# Side-chain substitutions in a nanobody at a mixed greasy and charged site on a glycine reductase complex protein

The target is a glycine reductase complex protein from Vescimonas; the sequence used may be one domain of it. The site poses a mixed chemical problem. Greasy and aromatic side chains sit beside acidic and basic ones, and much of the surface is loop or chain end, where exposed backbone also seeks hydrogen-bond partners. A binder must bury the greasy parts without stranding the polar ones. Both the structures and the binding outcomes here are computed from modelled interfaces; nothing was measured.

Target sequence: MYLIVTNNPMAAKEFAGQGEVRLYPEDTYREILVRARDLVYIGHRLCNHPLYGSLRPHETPYRTVVLSDRPQTPDEEECLIMSEAITRIDTFTPPDRAKMPQRILEDYQMIDCSLVRNTFAF

Starting nanobody (VHH) sequence: QVQLAESGGGLVQAGGSLRLSCAASGRNFFIDLMGWFRQAPGKERDFVAGIERALGSTYYADSVKGRFTITRDNYKNTLYLQMDSLKPEDTAVYYCKGRVFDSDTLEEYDVWGQGTLVTVSS

The predicted pose of the binder on its target:
Amino acid sequence: MYLIVTNNPMAAKEFAGQGEVRLYPEDTYREILVRARDLVYIGHRLCNHPLYGSLRPHETPYRTVVLSDRPQTPDEEECLIMSEAITRIDTFTPPDRAKMPQRILEDYQMIDCSLVRNTFAF
Amino acid sequence: QVQLAESGGGLVQAGGSLRLSCAASGRNFFIDLMGWFRQAPGKERDFVAGIERALGSTYYADSVKGRFTITRDNYKNTLYLQMDSLKPEDTAVYYCKGRVFDSDTLEEYDVWGQGTLVTVSS
């Protein structure tokens, strides 16, 4: 079973069968990465790269991080992956959700779900 | 770009065993899923076995359950397939596949090895 940290309500519904879903619908992309980083820091293992599908991370407001459901000894390389991911997204201006139509938000939610599915399937 | 190199194929009698290896090489990459596929002459490439990075969860095609064992050494970036109780219908070219995230370019892609031939004689 997995631990899924997301601000995407569509992902929370779709992946509920994969484990515990922690939905934070008011979180920014960055705040989701910070929550996931803190879990990796206490030993949760990283199942997908936090910047998947993110050639341009400033374009989407949504992020879903898939972790192991139980902590182990923290993994130094994965800790670095999370800290470097946050540093990298800080070089971009985040999207303003308040200016985005609901249909556009839903499209980004669907895209996020499609990318997260790659974590669970060949 | 990440490269996968298979080894360990060969000719074996029915009931025998082989161990395939797949070594991943490259720089600044993250592989979340690795797996084995096979292609018999005149057939499509079929899934054999997969292993997830974080939990080490394994997946097997029904035709190989109980006979094949997939393992992964994340330190060596090497995937293994132990094949026991081999049957003539296991004869195929075996391919290693990895789902790769390139941390430098933020690109995701699938990578395939060149294949290794397994022949099981009756």

Numbering runs sequentially along each chain, not by an antibody scheme. In the starting model, binder F30 (CDR1) packs against target L46, C47, N48, H49 and I81, while F101 (CDR3) covers H49, L51 and Y52. Binder L33 and K97 meet the target's end at A121 and F122. In CDR2, E52 lies on Y2, and R53 pairs with E78 but sits near the like-charged R45. Each variant below is compared with the reference, the best design so far, which at first is the starting design.

## 1. K97L

The substitution K97L, in CDR3, is predicted to bind worse than the reference. K97 packs on target F122 through its long chain. L97 is not placed reliably enough in the model to read its contacts. Leucine suits a greasy neighbour but lacks lysine's positive charge and hydrogen-bonding ability, and that loss may be the cause. K97 stays.

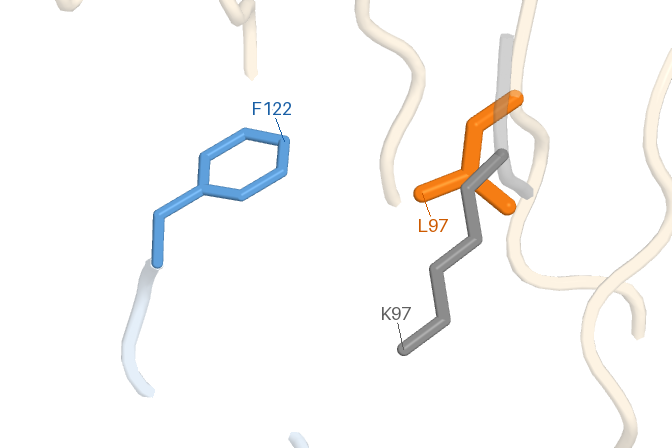
Close-up of K97L, with the old side chain in gray, the new one in orange and target residue F122 in blue. Dashes in these pictures mark polar contacts in a single prediction; the description keeps to bonds found in a majority of the models.

## 2. L33Y

Predicted affinity falls with L33Y in CDR1. L33 packs on target A121 and F122, a small greasy contact at the chain end. The position of Y33 is too uncertain to say what replaces it. Tyrosine's ring is bulkier and stiffer than leucine's side chain, so it may be hard to accommodate here. The reference keeps L33.

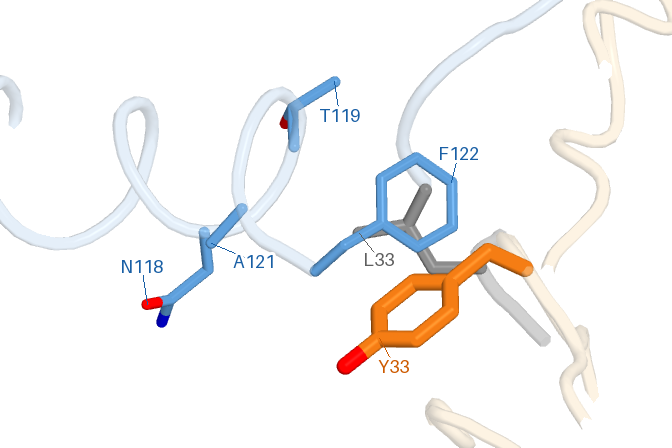
Close-up of L33Y with target residues N118, T119, A121 and F122.

## 3. D32N

With D32N, also in CDR1, predicted affinity increases sharply. D32 makes only marginal contact with target C47 and T119. N32 packs on C47 and its side chain hydrogen-bonds to the C47 backbone. Elsewhere, E52 gains a hydrogen bond to Y2, while E108 loses its contacts with Y52 and G53. A neutral amide probably suits this spot better than a negative charge. D32N is carried forward, and the reference now contains N32.

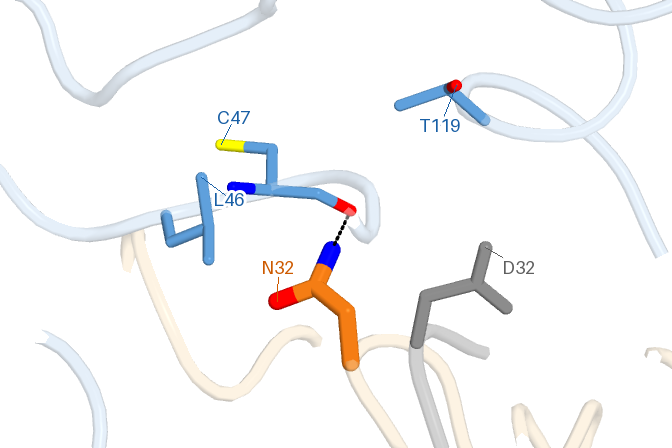
Close-up of D32N with target residues L46, C47 and T119.

## 4. S103L

S103L, in CDR3, is predicted to bind worse. In the reference, S103 hydrogen-bonds to target H49. L103 instead packs on H49 and I81, R99 gains a hydrogen bond to the N118 backbone, and F30 loses its contact with H49. The lost polar link to H49 may cost more than the added greasy contact returns. S103 is retained.

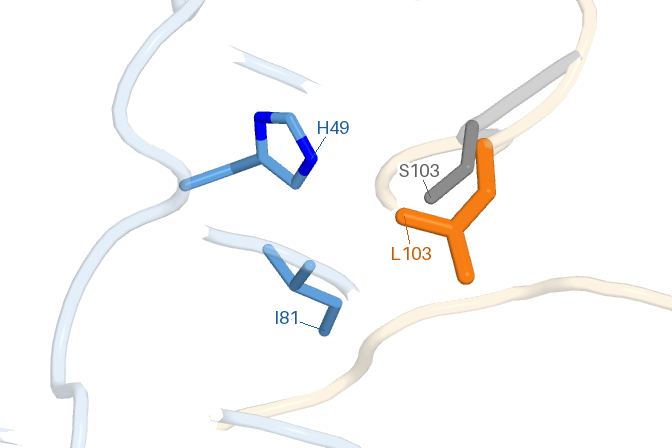
Close-up of S103L with target residues H49 and I81.

## 5. L106Y

Predicted affinity is essentially unchanged by L106Y in CDR3. L106 packs on target L51, S54 and R88. Y106 keeps L51 and R88, gives up S54, and adds a hydrogen bond to R88. The new polar contact may simply offset the lost packing, since tyrosine offers both a greasy ring and a hydroxyl. With no gain, the reference keeps L106.

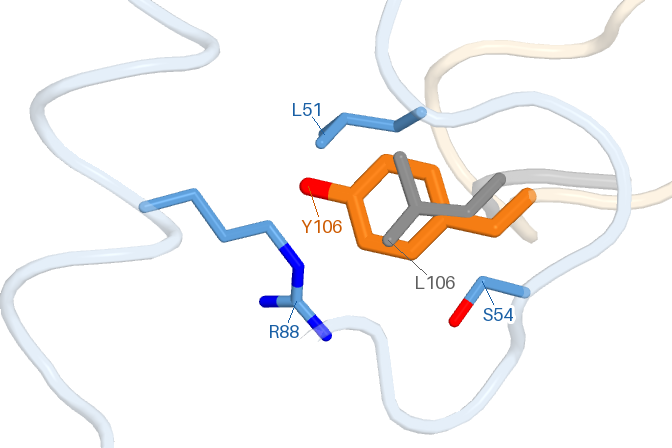
Close-up of L106Y with target residues L51, S54 and R88.

## 6. N32L

Predicted affinity falls sharply when N32L replaces the asparagine in CDR1. N32 packs on C47 and hydrogen-bonds to its backbone; L32 does neither and packs on N48. New hydrogen bonds from R99 to the backbone of N118 and A121, and from E108 to N118, accompany the change, while F37 leaves F122 and E52 stops packing on Y2. Leucine cannot replace the lost hydrogen bond, a likely reason for the drop. N32 remains.

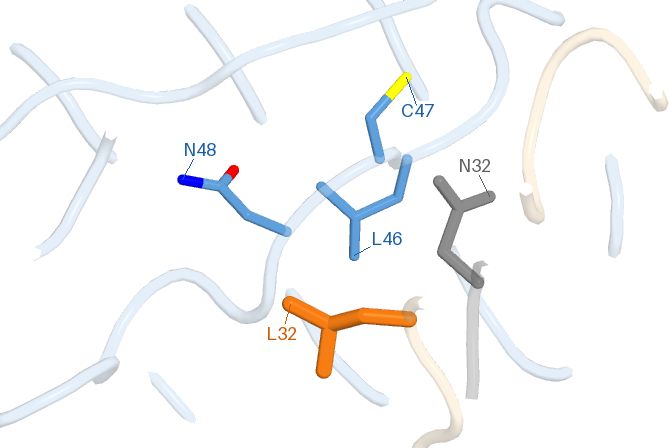
Close-up of N32L with target residues L46, C47 and N48.

## 7. E52M

The variant E52M, in CDR2, is predicted to bind worse. E52 both packs on target Y2 and hydrogen-bonds to it. M52 still packs on Y2 and adds T119 and F120, but its side chain cannot keep the hydrogen bond. Around it, N32 shifts from C47 to T119, F47 loses F122, and R99 gains contacts with A121 and F122. More greasy contact apparently does not repay the lost polar one. E52 stays.

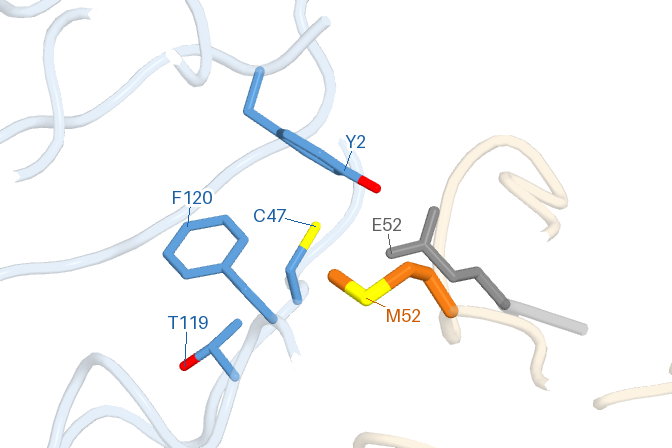
Close-up of E52M with target residues Y2, C47, T119 and F120.

## 8. E107Q

E107Q, in CDR3, leaves predicted affinity about level. E107 has no lasting contact with the target, and Q107 only grazes target L55. R99 gains a hydrogen bond to the A121 backbone. Removing a negative charge matters little here, presumably because the side chain has no close partner. The reference is unchanged.

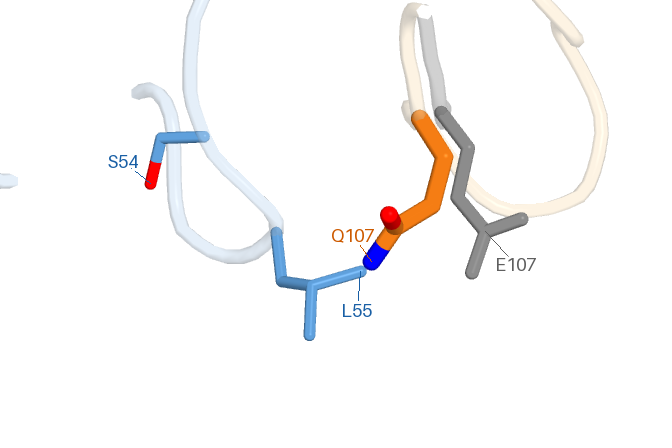
Close-up of E107Q with target residues S54 and L55.

## 9. L33A

In CDR1, L33A is predicted to bind about as well as the reference. L33 packs on target A121 and F122; the smaller A33 keeps only F122. N32 also loses its contacts with C47, and F37 its contact with F122, while binder L55 gains M1. These contacts alone would suggest a loss, so they do not explain the level result. L33 is kept.

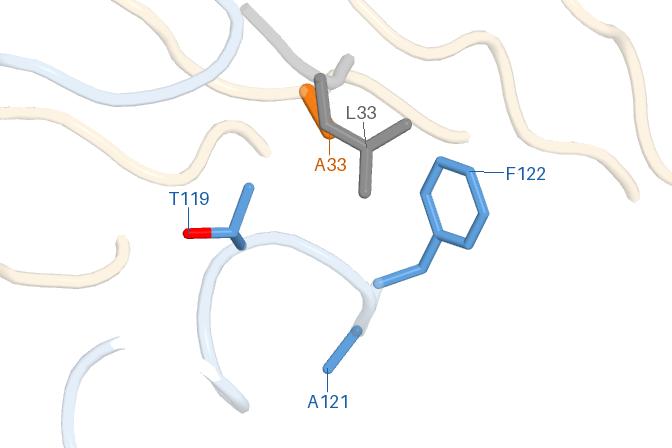
Close-up of L33A with target residues T119, A121 and F122.

## 10. R53K

Predicted affinity rises with R53K in CDR2. R53 forms salt bridges with target D75 and E78 and packs on E78, but lies close to the like-charged R45. K53 merely grazes E78. The contacts, which shrink, do not explain the gain; what the substitution does preserve is a positive charge near an acidic patch. R53K is carried forward, so the reference now holds N32 and K53.

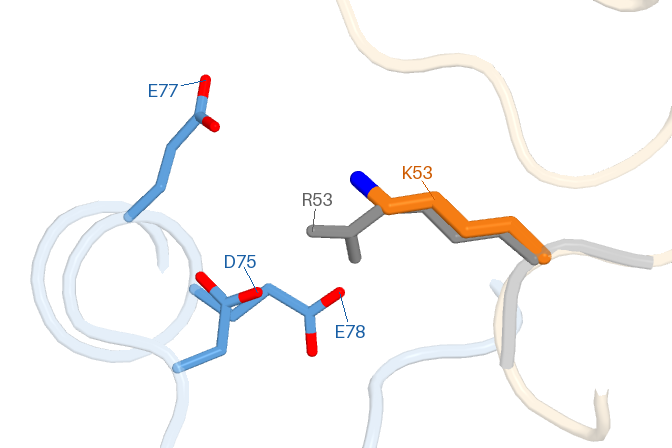
Close-up of R53K with target residues D75, E77 and E78.

## 11. F101L

The CDR3 substitution F101L brings a sharp fall in predicted affinity. F101 packs on target H49, L51 and Y52, whereas L101 keeps H49 and Y52 but not L51. Beyond this position, N32 and K97 lose their hydrogen bonds to the backbone of C47 and F122, and R99 leaves N118; D104 gains a backbone hydrogen bond to R88. Leucine is smaller and lacks an aromatic face, which likely leaves this greasy patch less well covered. F101 stays.

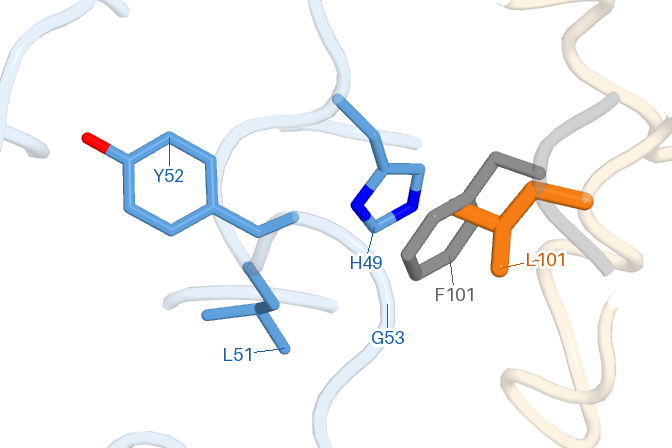
Close-up of F101L with target residues H49, L51, Y52 and G53.

## 12. F30I and A54L

F30I in CDR1 and A54L in CDR2 are made together, and the pair is predicted to bind far worse. F30 packs on target L46, C47, N48, H49 and I81; A54 packs on R45 and C47. Neither new side chain is positioned reliably in the model. One substitution shrinks a large aromatic group and the other enlarges a small side chain, and either change could disturb the fit. This variant cannot separate them. Both original residues remain.

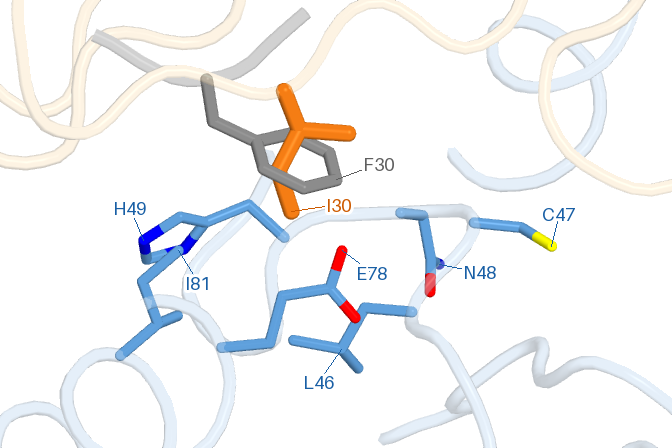
Close-up of F30I with target residues L46, C47, N48, H49, E78 and I81.

## 13. F30G

F30G, on its own in CDR1, is predicted to bind far worse. G30 has no lasting contact with the target, so the whole F30 patch over L46, C47, N48, H49 and I81 is given up. Binder I31 moves onto C47 and N48, and the backbone of L106 bonds to that of G53, but N32 loses its C47 hydrogen bond, E52 its packing on Y2, and A54 its contact with C47. Glycine has no side chain to fill the space, a probable cause of the loss. F30 is retained.

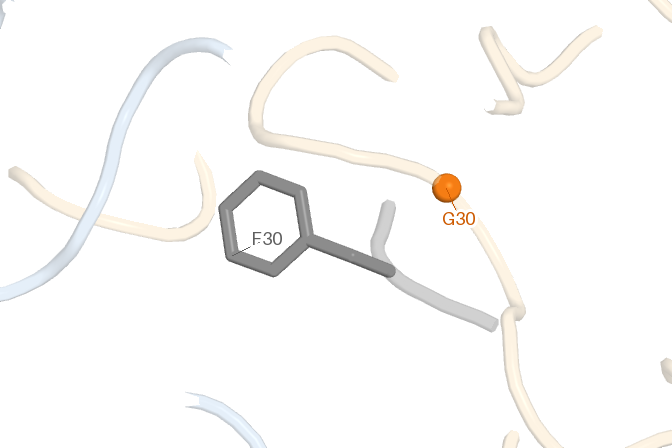
Close-up of F30G, with the old binder laid onto the new pose and no target residue close enough to be drawn.

## 14. N32G

Predicted affinity decreases with N32G in CDR1. N32 packs on C47 and hydrogen-bonds to its backbone, while G32 makes only slight contact there. E52 also loses its hydrogen bond to Y2, Y59 its contact with F122, and K97 its hydrogen bond to the F122 backbone. Glycine has no amide side chain with which to hold C47, which probably contributes. The reference keeps N32.

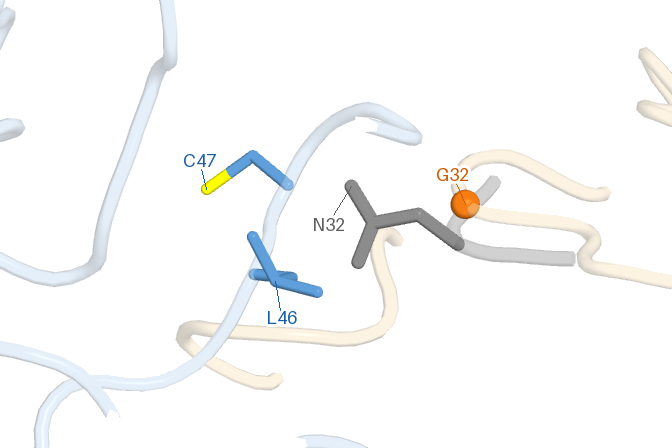
Close-up of N32G with target residues L46 and C47.

## 15. E108F

E108F, in CDR3, is predicted to bind far worse. E108 touches target Y52 and N118 only lightly, and F108 packs on both. R99 gains contacts with A121 and F122, and L106 a backbone bond with G53. Against that, F47 and Y59 leave F122, and K97 loses its hydrogen bond there. The local contact improves, so any cause must lie elsewhere, perhaps in fitting a bulky greasy ring where a charged side chain had been. E108 stays.

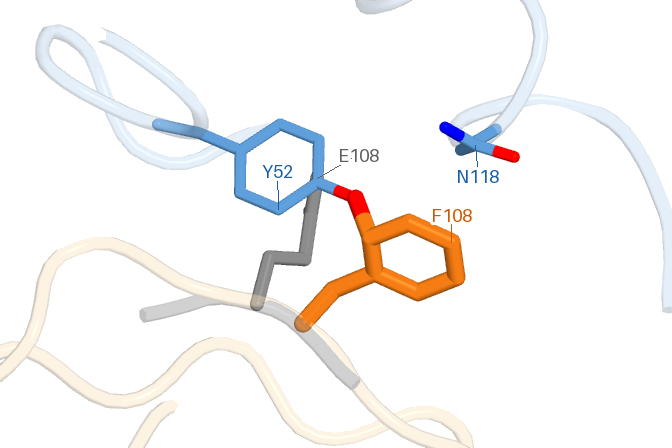
Close-up of E108F with target residues Y52 and N118.

## 16. S103W

At CDR3 position 103, S103W is predicted to bind worse. In the current reference, S103 makes only marginal contact with H49 and R88. W103 packs on H49 and E84. Placing a large, mostly greasy ring against the charged E84 is a poor chemical match and may account for the fall. S103 is kept.

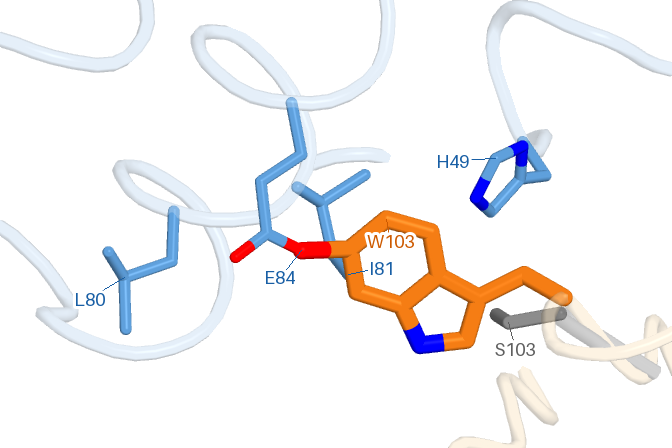
Close-up of S103W with target residues H49, L80, I81 and E84.

## 17. E52Y

E52Y, in CDR2, gives a sharp fall in predicted affinity. E52 packs on and hydrogen-bonds to target Y2. Y52 abandons Y2, packing on F120 and hydrogen-bonding to its backbone. R99 gains contacts with N118, A121 and F122, while F47, Y59 and K97 lose theirs with F122. The missing polar link to Y2 is a plausible reason, as tyrosine lacks glutamate's charge. E52 remains.

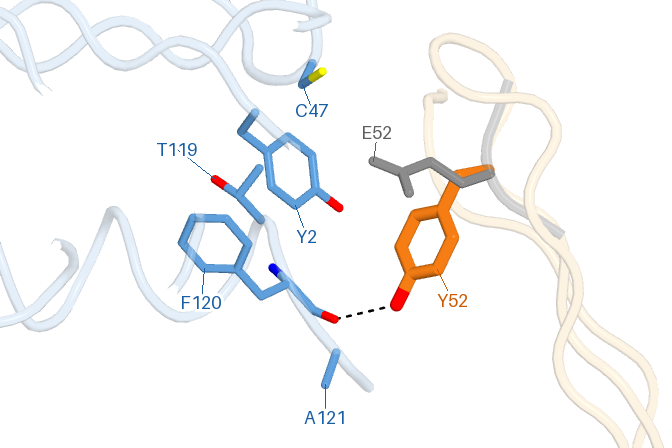
Close-up of E52Y with target residues Y2, C47, T119, F120 and A121.

## 18. L33R and S103L

L33R in CDR1 and S103L in CDR3 are combined, and predicted affinity increases. L33 packs on target F120, A121 and F122. R33 keeps F120 and F122 and adds hydrogen bonds to Y2 and to the backbone of T119 and F120. S103 barely meets H49 and R88, while L103 packs on I81. F30 loses H49 and F101 loses Y52. Arginine's long polar side chain suits exposed backbone, but L33R is not tested alone, so the gain belongs to the pair. Both substitutions are carried forward.

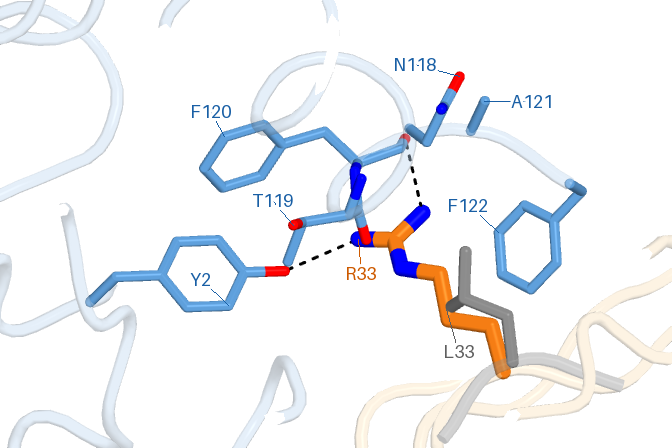
Close-up of L33R with target residues Y2, N118, T119, F120, A121 and F122.

## The best design

The last reference is the best design overall. It carries D32N, R53K, L33R and S103L, and is predicted to bind far better than the starting design, through an interface modelled with confidence.

Final sequence: QVQLAESGGGLVQAGGSLRLSCAASGRNFFINRMGWFRQAPGKERDFVAGIEKALGSTYYADSVKGRFTITRDNYKNTLYLQMDSLKPEDTAVYYCKGRVFDLDTLEEYDVWGQGTLVTVSS

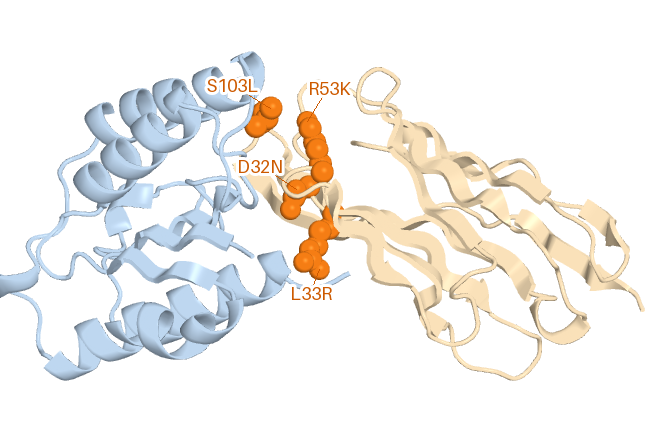
The whole final complex, with the target in pale blue, the binder in pale orange and the side chains that differ from the start as orange spheres.

## What this target wants from a binder

The predictions favor large aromatic side chains over the greasy loop patch. F30 covers L46, C47, N48 and I81, and F101 covers H49 and L51. Removing the first, or trimming the second to leucine, is costly in the predictions. F30I is less clear, because it was tried only alongside A54L.

Between these greasy contacts, the site favors specific polar ones. Position 32 calls for a neutral side chain that can hydrogen-bond to the C47 backbone: asparagine is preferred to aspartate, glycine and, most clearly, leucine. Position 52 favors glutamate, which bonds to Y2; methionine and tyrosine both fare worse, even with new contacts at F120.

At the target's chain end, K97 is preferred to leucine. Position 33 tolerates alanine but not tyrosine, and accepts arginine when S103L is also present. Position 103 depends on context: leucine is unfavorable alone in an earlier reference yet acceptable beside R33, and tryptophan is unfavorable. At position 53, lysine is preferred to arginine, for reasons the contacts do not show.

Positions 106 and 107 are more forgiving, at least of L106Y and E107Q. The main thing to avoid is adding greasy bulk for its own sake: E108F, S103W and E52M all gain packing and are still predicted to bind worse. Nor is a longer list of contacts a reliable guide, since extra hydrogen bonds from R99 appear in several variants, none of them predicted to improve.